# Sequence changes in a minibinder against MobC

The target is the plasmid mobilization relaxosome protein MobC from Bacteroidota.

Target sequence: MTRPVKDETEKQNTVLPPIRCTVYEKAQISQKAEQSGMTLSEYVRQMALKGKIVIKQSLVEFTYFDQLRKIGVNINQQTRQLNATGIVPEQLPRLWEKLEELMDKMLESK

Starting binder sequence: DEDEDEEEKEEVEYIIFELAYILLIRLVRLMAASTSDPAIQKRLQELAEAFENTEPSEESLRAFKEQMRRIRSQ

The two are predicted to dock like this:
């Protein structure tokens, strides 16, 4: 009987999907990998295998916080423009729609 | 274990709701400052004041959205 020399469990022949992150997050993860003597890819793989499972709800909540942060920045920009130029911002209904949509998603996930 | 997870989830959800509530009020006050229609300005100012004095909750948020929808539809 002939058996393959390499099992599926021994081969690293698949690729995880791309992981999007901020520039700051990439810098922090890269620094931790370097401090551990690992490549970035190996570090991420080891942390995923050995670390605690991240709860999906926590990831969704982080997404909501980031969107709220962006909306807050935009509100501040519109306020500064009104104060500096006296020109009435015309995109306030659009900001309201974005915030309303986000709140609907948060209420629905309950 | 399940109770601990639920408490952390509820705490994070409350913080997110509170932040969103603050942003809603700030946005409504900016809209009031940006409108030239005195009737709409008054309604927006009253809405912002009413909800600034209301505890953030799912119920109060739904009321906030409905009142704002009515003002926008004029």
């Amino acid at each position: 009987m002939t058996r393959p020399v390499k099992d599926e469990t021994e081969k690293q022949n698949t690729v995880l999907p791309p992981i999007r992150c901020t520039v700051y997050e990439k810098a922090q993860i890269s620094q931790k990998a370097e401090q551990s003597g690992m490549t970035l890819s190996e570090y991420v793989r080891q942390m995923a295998l050995k670390g605690k499972i991240v709860i999906k709800q926590s990831l969704v909540e982080f997404t909501y916080f980031d969107q709220l942060r962006k909306i807050g920045v935009n509100i501040n920009q519109q306020t500064r423009q009104l104060n500096a130029t006296g020109i009435v911002p015309e995109q306030l209904p659009r900001l309201w729609e974005k915030l309303e949509e986000l709140m609907d998603k948060m209420l629905e996930s309950k | 274990d399940e109770d601990e997870d639920e408490e952390e989830k509820e705490e994070v959800e409350y913080i997110i709701f509170e932040l969103a509530y603050i942003l809603l009020i700030r946005l409504v006050r900016l809209m009031a400052a940006s409108t030239s229609d005195p009737a709409i300005q008054k309604r927006l100012q009253e809405l912002a004041e009413a909800f600034e004095n209301t505890e953030p909750s799912e119920e109060s948020l739904r009321a906030f959205k409905e009142q704002m929808r009515r003002i926008r539809s004029q």

All structures here are predictions, and every effect on binding is computed from them rather than measured.

## L19F + L30R

The first mutant replaces two leucines in binder helix 1: L19, which rests against target F65 and L68, and L30, which meets target Q78 and L92. It is predicted to be very damaging, and the starting design remains the baseline. No reliable complex emerges, so new contacts cannot be assigned. A bulkier ring at 19 or a charge beside target L92 could each disturb the fit.

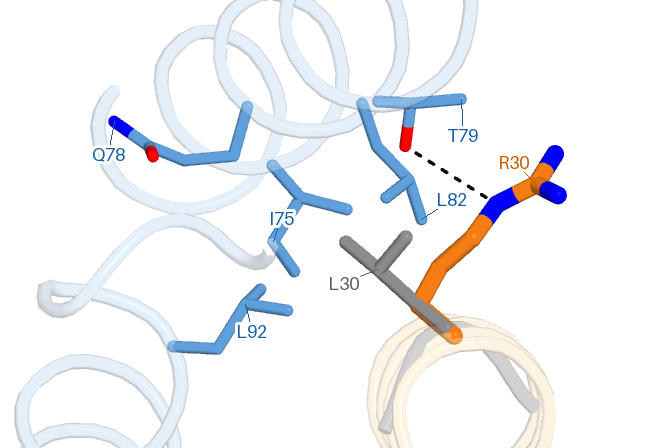
Binder change L30R near target Q78, L82 and L92, with the old side chain in gray, the new one in orange and target residues in blue. These views use one predicted model apiece and draw its polar contacts as dashes; the text counts only contacts that most of the models share.

## I16L + L44Y

Binder I16, in helix 1, contacts target E61 and M106, while L44 in helix 2 has no consistent target contact. This mutant is a better predicted binder, and both changes enter the baseline. L16 keeps target E61 and exchanges M106 for Y64 and F65, whereas Y44 stays out of the interface. Elsewhere, binder K65 gains target M103 and binder F64 loses target W96. Leucine's branching may suit the aromatic patch better, although its effect is not isolated.

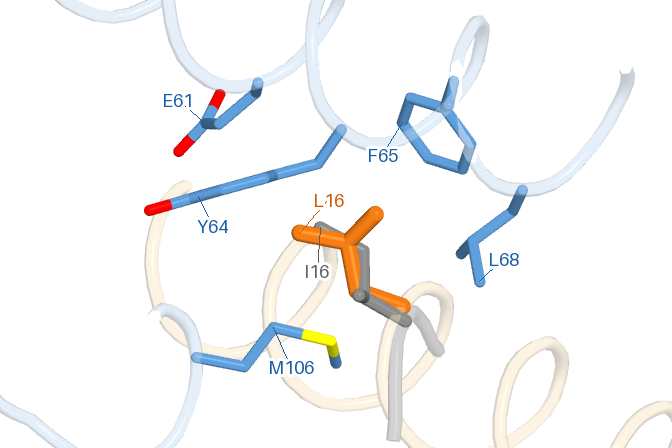
Binder change I16L among target E61, Y64, F65 and M106.

## A20S + L27V + L61I + R69K

In binder helix 1, A20 grazes target L68 and M106, and L27 sits against target I75, L95 and W96. In helix 3, L61 contacts target M103, and R69 forms a salt bridge with target E100. Together the changes are expected to reduce affinity and are not kept. S20 reaches target M103, and V27 and I61 retain their partners, but K69 loses the salt bridge and binder L30 leaves target Q78. The missing charge pair and the smaller side chain at 27 are both plausible costs.

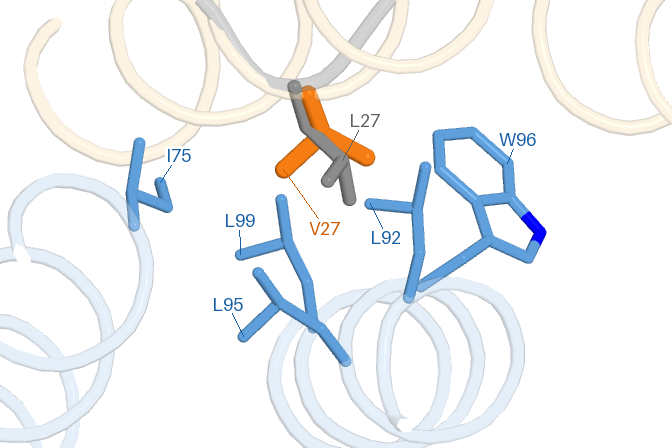
Binder change L27V beside target I75, L95 and W96.

## L16F + R62Q

Binder L16 lies against target E61, Y64 and F65, and R62 in helix 3 leans on target L107. Predicted binding is essentially unchanged, so the baseline stands. The binder shifts, with F16 touching target Y64, F65, L68, L102 and M106, while Q62 only brushes L107. The site appears to have room for a ring, but any benefit may be offset by the shift or the loss of arginine.

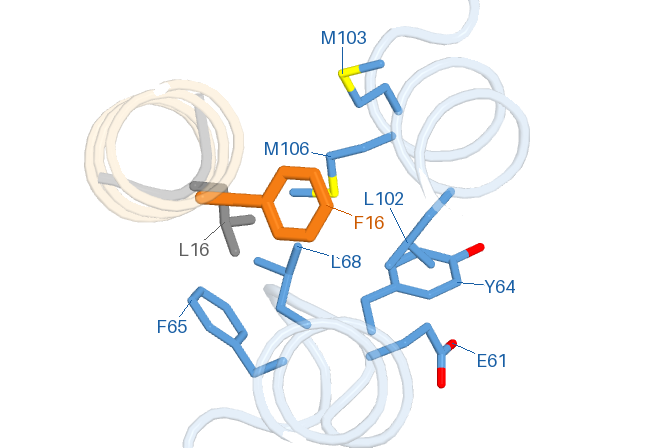
Binder change L16F among target Y64, F65, L68, L102 and M106.

## I15M + S34M

Both positions lie in binder helix 1, where I15 contacts target F65 and S34 makes only glancing contact with target L82, V88, P89 and L92. The result is a poorer predicted binder, which is set aside. M15 keeps F65, and M34 engages the same target patch more fully than serine, but binder L30 loses target Q78. Added bulk near the helix end may displace the preceding turn.

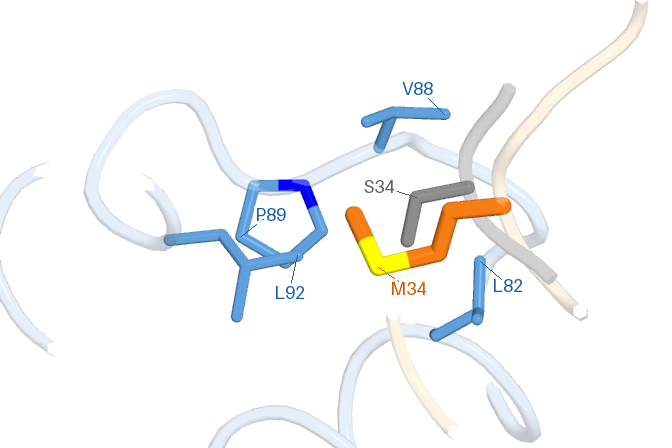
Binder change S34M near target L82, V88, P89 and L92.

## L16M + A33Y

This mutant alters binder L16, the partner of target E61, Y64 and F65, and A33, which just reaches target L82. The pair is predicted to be damaging and is dropped. M16 adds target M106 to its partners and Y33 lies against target L82 and V88, yet the contact between binder L30 and target Q78 disappears again. A large residue at this end of helix 1 may be responsible, as may methionine's flexibility at 16.

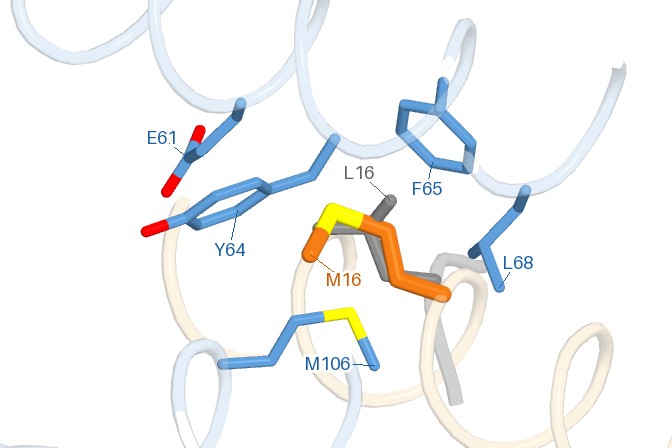
Binder change L16M beside target E61, Y64, F65 and M106.

## L23D + E58A

Binder L23, midway along helix 1, contacts target L68 and I75. Binder E58, in helix 3, touches target L107 and forms a salt bridge with target K110. The mutant is expected to enhance affinity greatly and becomes the baseline. D23 now meets target L99, and A58 only skims L107 and K110. These contacts do not explain the gain, since placing a carboxylate among hydrophobic residues and removing a salt bridge are usually costly. Shorter side chains might let the helices settle better, but that is speculative.

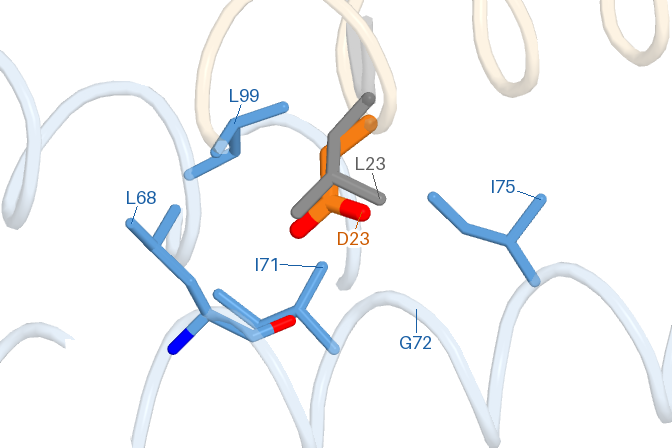
Binder change L23D among target L68, I75 and L99.

## L27S + S34A

Binder L27 nestles against target I75, L95 and W96, whereas S34 sits at the fringe of the target patch around V88. A large loss of affinity is predicted, and the baseline is retained. S27 makes only slight contact with target I75, W96 and L99, and A34 touches V88. The likelier cause is L27S, because a small polar residue leaves a hydrophobic site poorly filled.

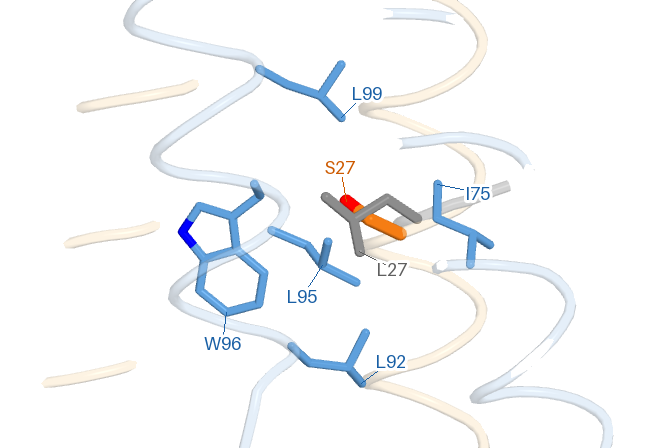
Binder change L27S near target I75, L95, W96 and L99.

## L24H + L61F

Binder L24 in helix 1 contacts target W96, L99 and M103, and L61 in helix 3 contacts target M103 and L107. This mutant is a much poorer predicted binder and is not carried forward. Both new residues keep those partners, but binder V12 and I15 lose target F65, and binder F17 moves from target M106 to M103. The rings may pry the start of helix 1 away, and histidine is also rather polar for these surroundings.

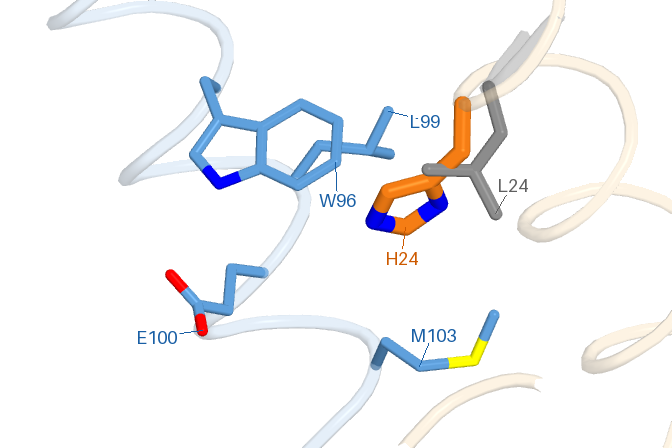
Binder change L24H beside target W96, L99 and M103.

## D23L + S34A

Leucine returns in place of binder D23, which contacts target L99, and alanine replaces S34, loosely placed near target V88. Affinity is expected to fall, so neither change is adopted here. L23 meets target L68, G72 and I75, and A34 meets V88. Since A58 is still present, the result suggests that aspartate contributes to the earlier gain, though S34A clouds the comparison.

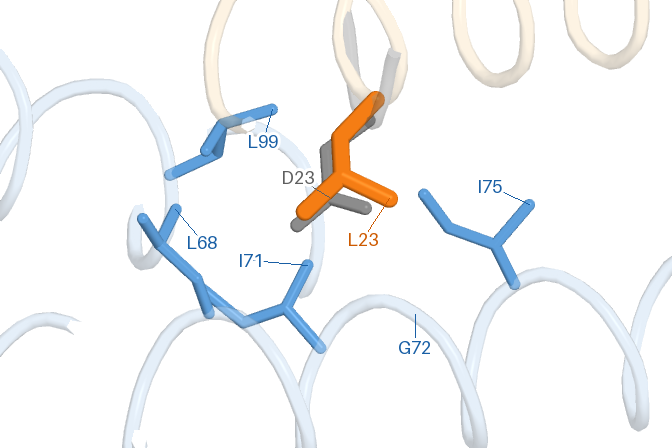
Binder change D23L among target L68, G72, I75 and L99.

## D23S + R72Q

Binder D23 borders target L99, and R72, near the end of helix 3, lies along target W96. The combination is predicted to be damaging, leaving the baseline as it is. S23 keeps L99, and Q72 keeps W96 and adds a hydrogen bond to it. The contacts offer no clear explanation. Small size alone may not suffice at 23, or glutamine may cover the tryptophan ring less well than arginine.

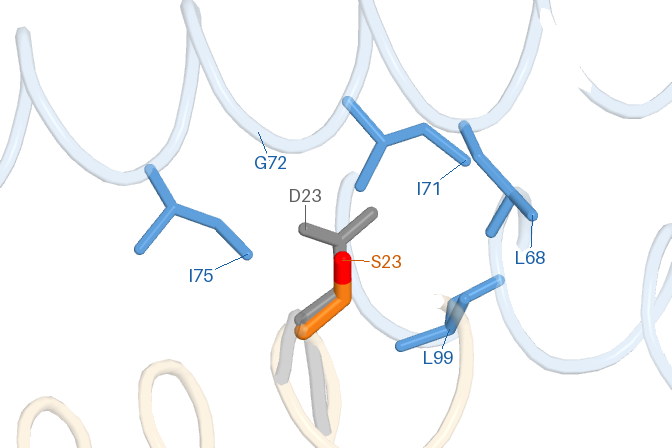
Binder change D23S near target L68, I75 and L99.

## V12N + E13I + S34Y + R72W

Binder V12 contacts target E61 and F65, and its neighbor E13 forms a salt bridge with target K110. At the other end of the interface, binder S34 grazes the target's V88 patch and R72 touches target W96. The mutant is expected to reduce affinity sharply and is discarded. N12 keeps only target E61, I13 meets M106, Y34 meets V88, and W72 stays on W96. The binder shifts toward target M103, with binder I15 and L19 losing target F65 and binder L16 losing target Y64. Release of this aromatic patch probably matters, but no single change can be blamed.

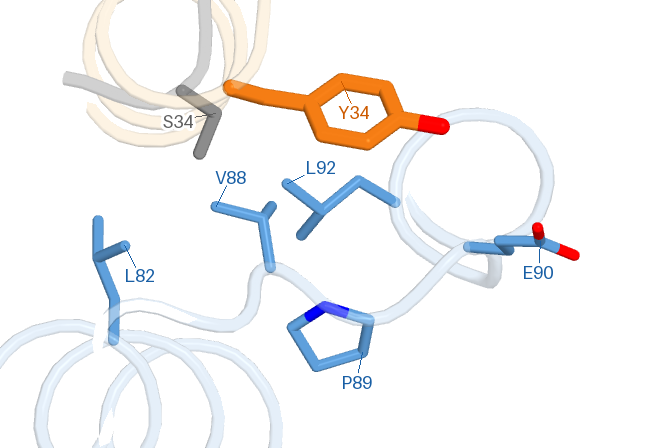
Binder change S34Y beside target L82, V88, P89 and L92.

## L16F + F17M + L27R + L61I

All the replaced binder residues are hydrophobic. L16 contacts target E61, Y64 and F65; F17 contacts M106 and L107; L27 contacts I75, L95 and W96; and L61 contacts M103 and L107. The changes are predicted to be severely damaging and are not kept. The binder cannot be placed reliably on the target. L27R is the leading suspect, as it introduces a long, charged side chain into a hydrophobic site, whereas L16F is tolerated in an earlier mutant.

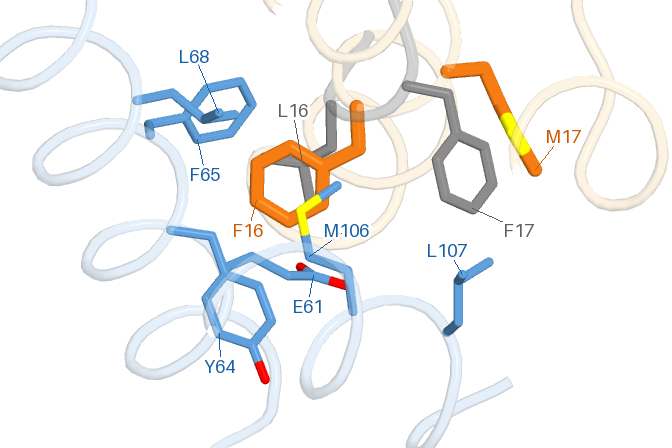
Binder changes L16F and F17M, overlaid on the baseline pose, near target Y64, F65, M106 and L107.

## R62E + M68T

In binder helix 3, R62 contacts target L107 and M68 contacts target W96. A much poorer predicted binder results, and the baseline holds. E62 lies close to target D104, another negative charge, while T68 still touches W96. Binder L61 loses target L107, and binder V12 and I15 lose target F65. Repulsion is a likely contributor, since neutral glutamine at 62 is tolerated alongside L16F. Threonine is also shorter than methionine and less favorable in a helix.

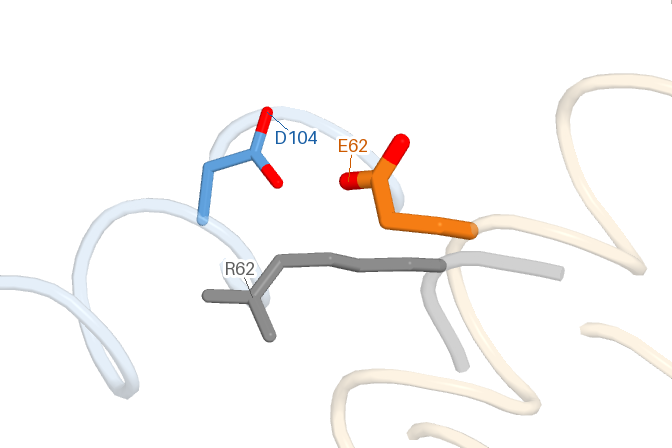
Binder change R62E near target D104, with the old binder overlaid on the new pose.

## V12E + S34L

Binder V12 sits against target E61 and F65, and S34 lightly contacts target L82, V88, P89 and L92. Predicted affinity drops steeply, and both changes are rejected. E12 loses F65 and brings a like charge next to target E61. L34 engages target L82, V88 and P89, but binder L27, L30 and K65 lose target L95, Q78 and E100, respectively. Repulsion at one end of helix 1 and crowding at the other could both contribute.

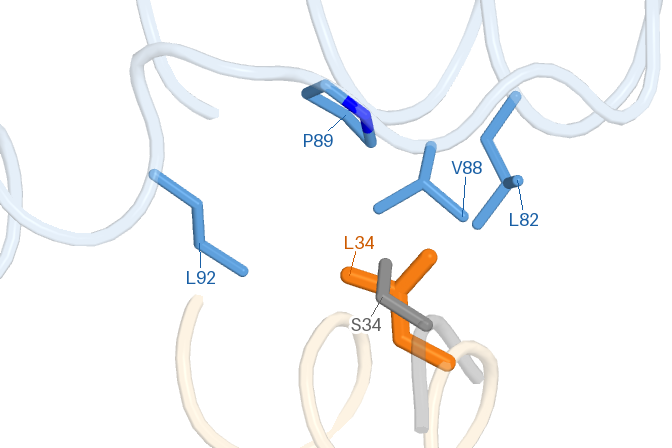
Binder change S34L beside target L82, V88 and P89.

## L24M + L27F

Binder L24 contacts target W96, L99 and M103, and L27 contacts target I75, L95 and W96. These changes are predicted to be tolerated, with no clear gain, so the baseline stays. Both residues keep their partners and F27 adds target L92, while binder K65 loses target E100. This region seems to accept different shapes provided the side chains remain large and nonpolar.

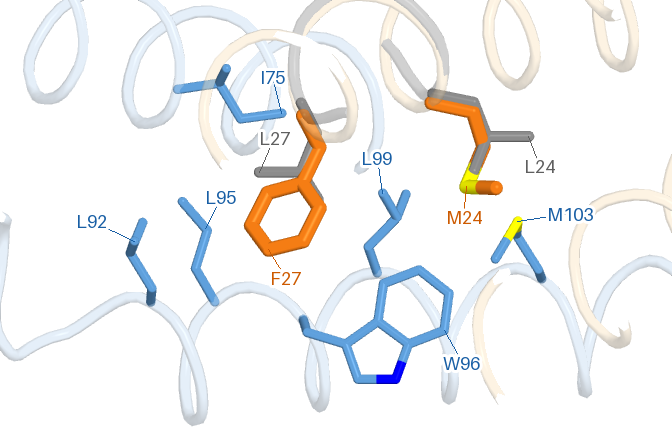
Binder changes L27F and L24M among target I75, L92, W96, L99 and M103, with the old binder overlaid on the new pose.

## E6M + F17Y + S34A + K65I

Binder E6 has no lasting target contact, F17 rests on target M106 and L107, and S34 skims the target's V88 patch. Binder K65, in helix 3, touches target W96, E100 and M103 and forms a salt bridge with target D104. The mutant is predicted to be advantageous, and all its changes join the baseline.

M6 remains outside the interface, Y17 only grazes target M106, L107 and K110, and A34 contacts V88. I65 gives up the acidic partners but keeps target W96 and M103. Binder A20 gains target M103 as binder L24 and L61 lose it, and binder R62 gains a hydrogen bond to the backbone of target K110. That bond and isoleucine's nonpolar surface may both help, though no change is isolated.

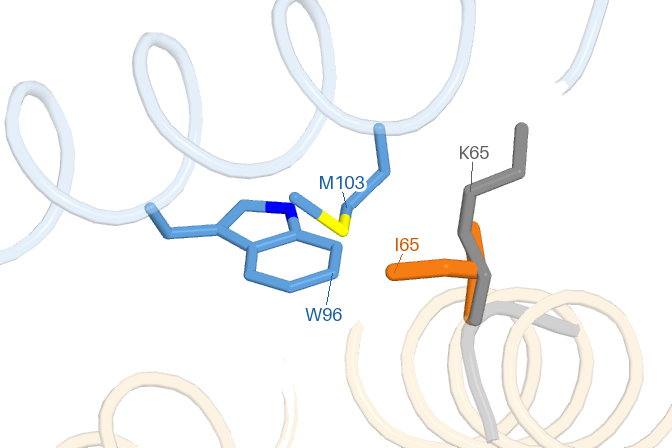
Binder change K65I beside target W96 and M103, with the old binder overlaid on the new pose.

## E13Q + R72M

Binder E13 forms a salt bridge with target K110 while lying near the like-charged target E61, and binder R72 contacts target W96. This mutant is expected to reduce affinity drastically and is not retained. No dependable binding arrangement is found. The salt bridge may outweigh the nearby repulsion, or arginine may be needed against the tryptophan; the two effects cannot be separated.

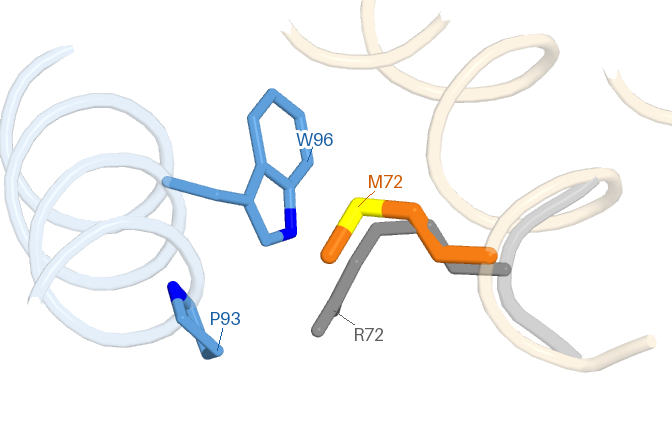
Binder change R72M, overlaid on the baseline pose, near target P93 and W96.

## The resulting design

The best design carries E6M + I16L + F17Y + L23D + S34A + L44Y + E58A + K65I. It is a far better predicted binder than the starting design, and its interface is modelled with confidence.

Final binder sequence: DEDEDMEEKEEVEYILYELAYIDLIRLVRLMAAATSDPAIQKRYQELAEAFENTEPSAESLRAFIEQMRRIRSQ

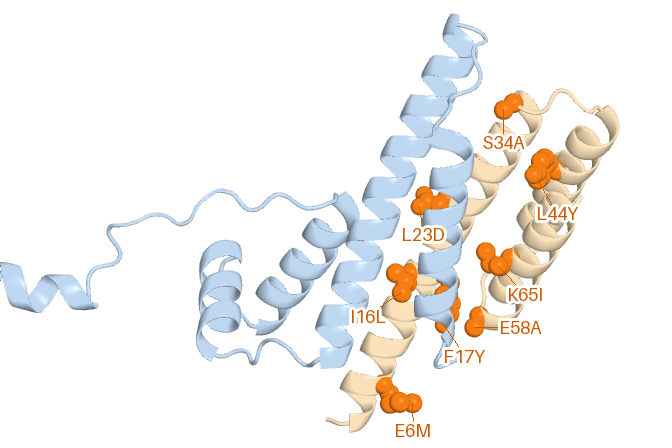
The final complex, with the target in pale blue, the binder in pale orange and the side chains that differ from the start as orange spheres.

## What the predictions favor against MobC

The predictions favor a largely hydrophobic face formed by binder helices 1 and 3. Binder V12, I15, L16 and L19 cover target F65, with L16 also reaching Y64. Binder L24, L27, L30 and M31 cover the target surface around I75, L92, L95, W96 and L99, while binder L61, I65 and M68 meet target L107, M103 and W96. Positions 24 and 27 appear to need sizable nonpolar side chains. Position 23 is the unexplained exception, where mutants with leucine or serine fare worse than the aspartate baseline.

At the edges, the favored design keeps binder E13 paired with target K110, R62 bonded to the target backbone at L107 and K110, R69 paired with target E100 and D104, and R72 against target W96. It has small residues at binder positions 33, 34 and 58.

Because every mutant combines changes, the cautions are inferences. The predictions disfavor acidic residues at binder 12 and 62, near target E61 and D104; polar or charged residues at 27; bulk at 33 and 34; and rearrangements that draw helix 1 away from target F65.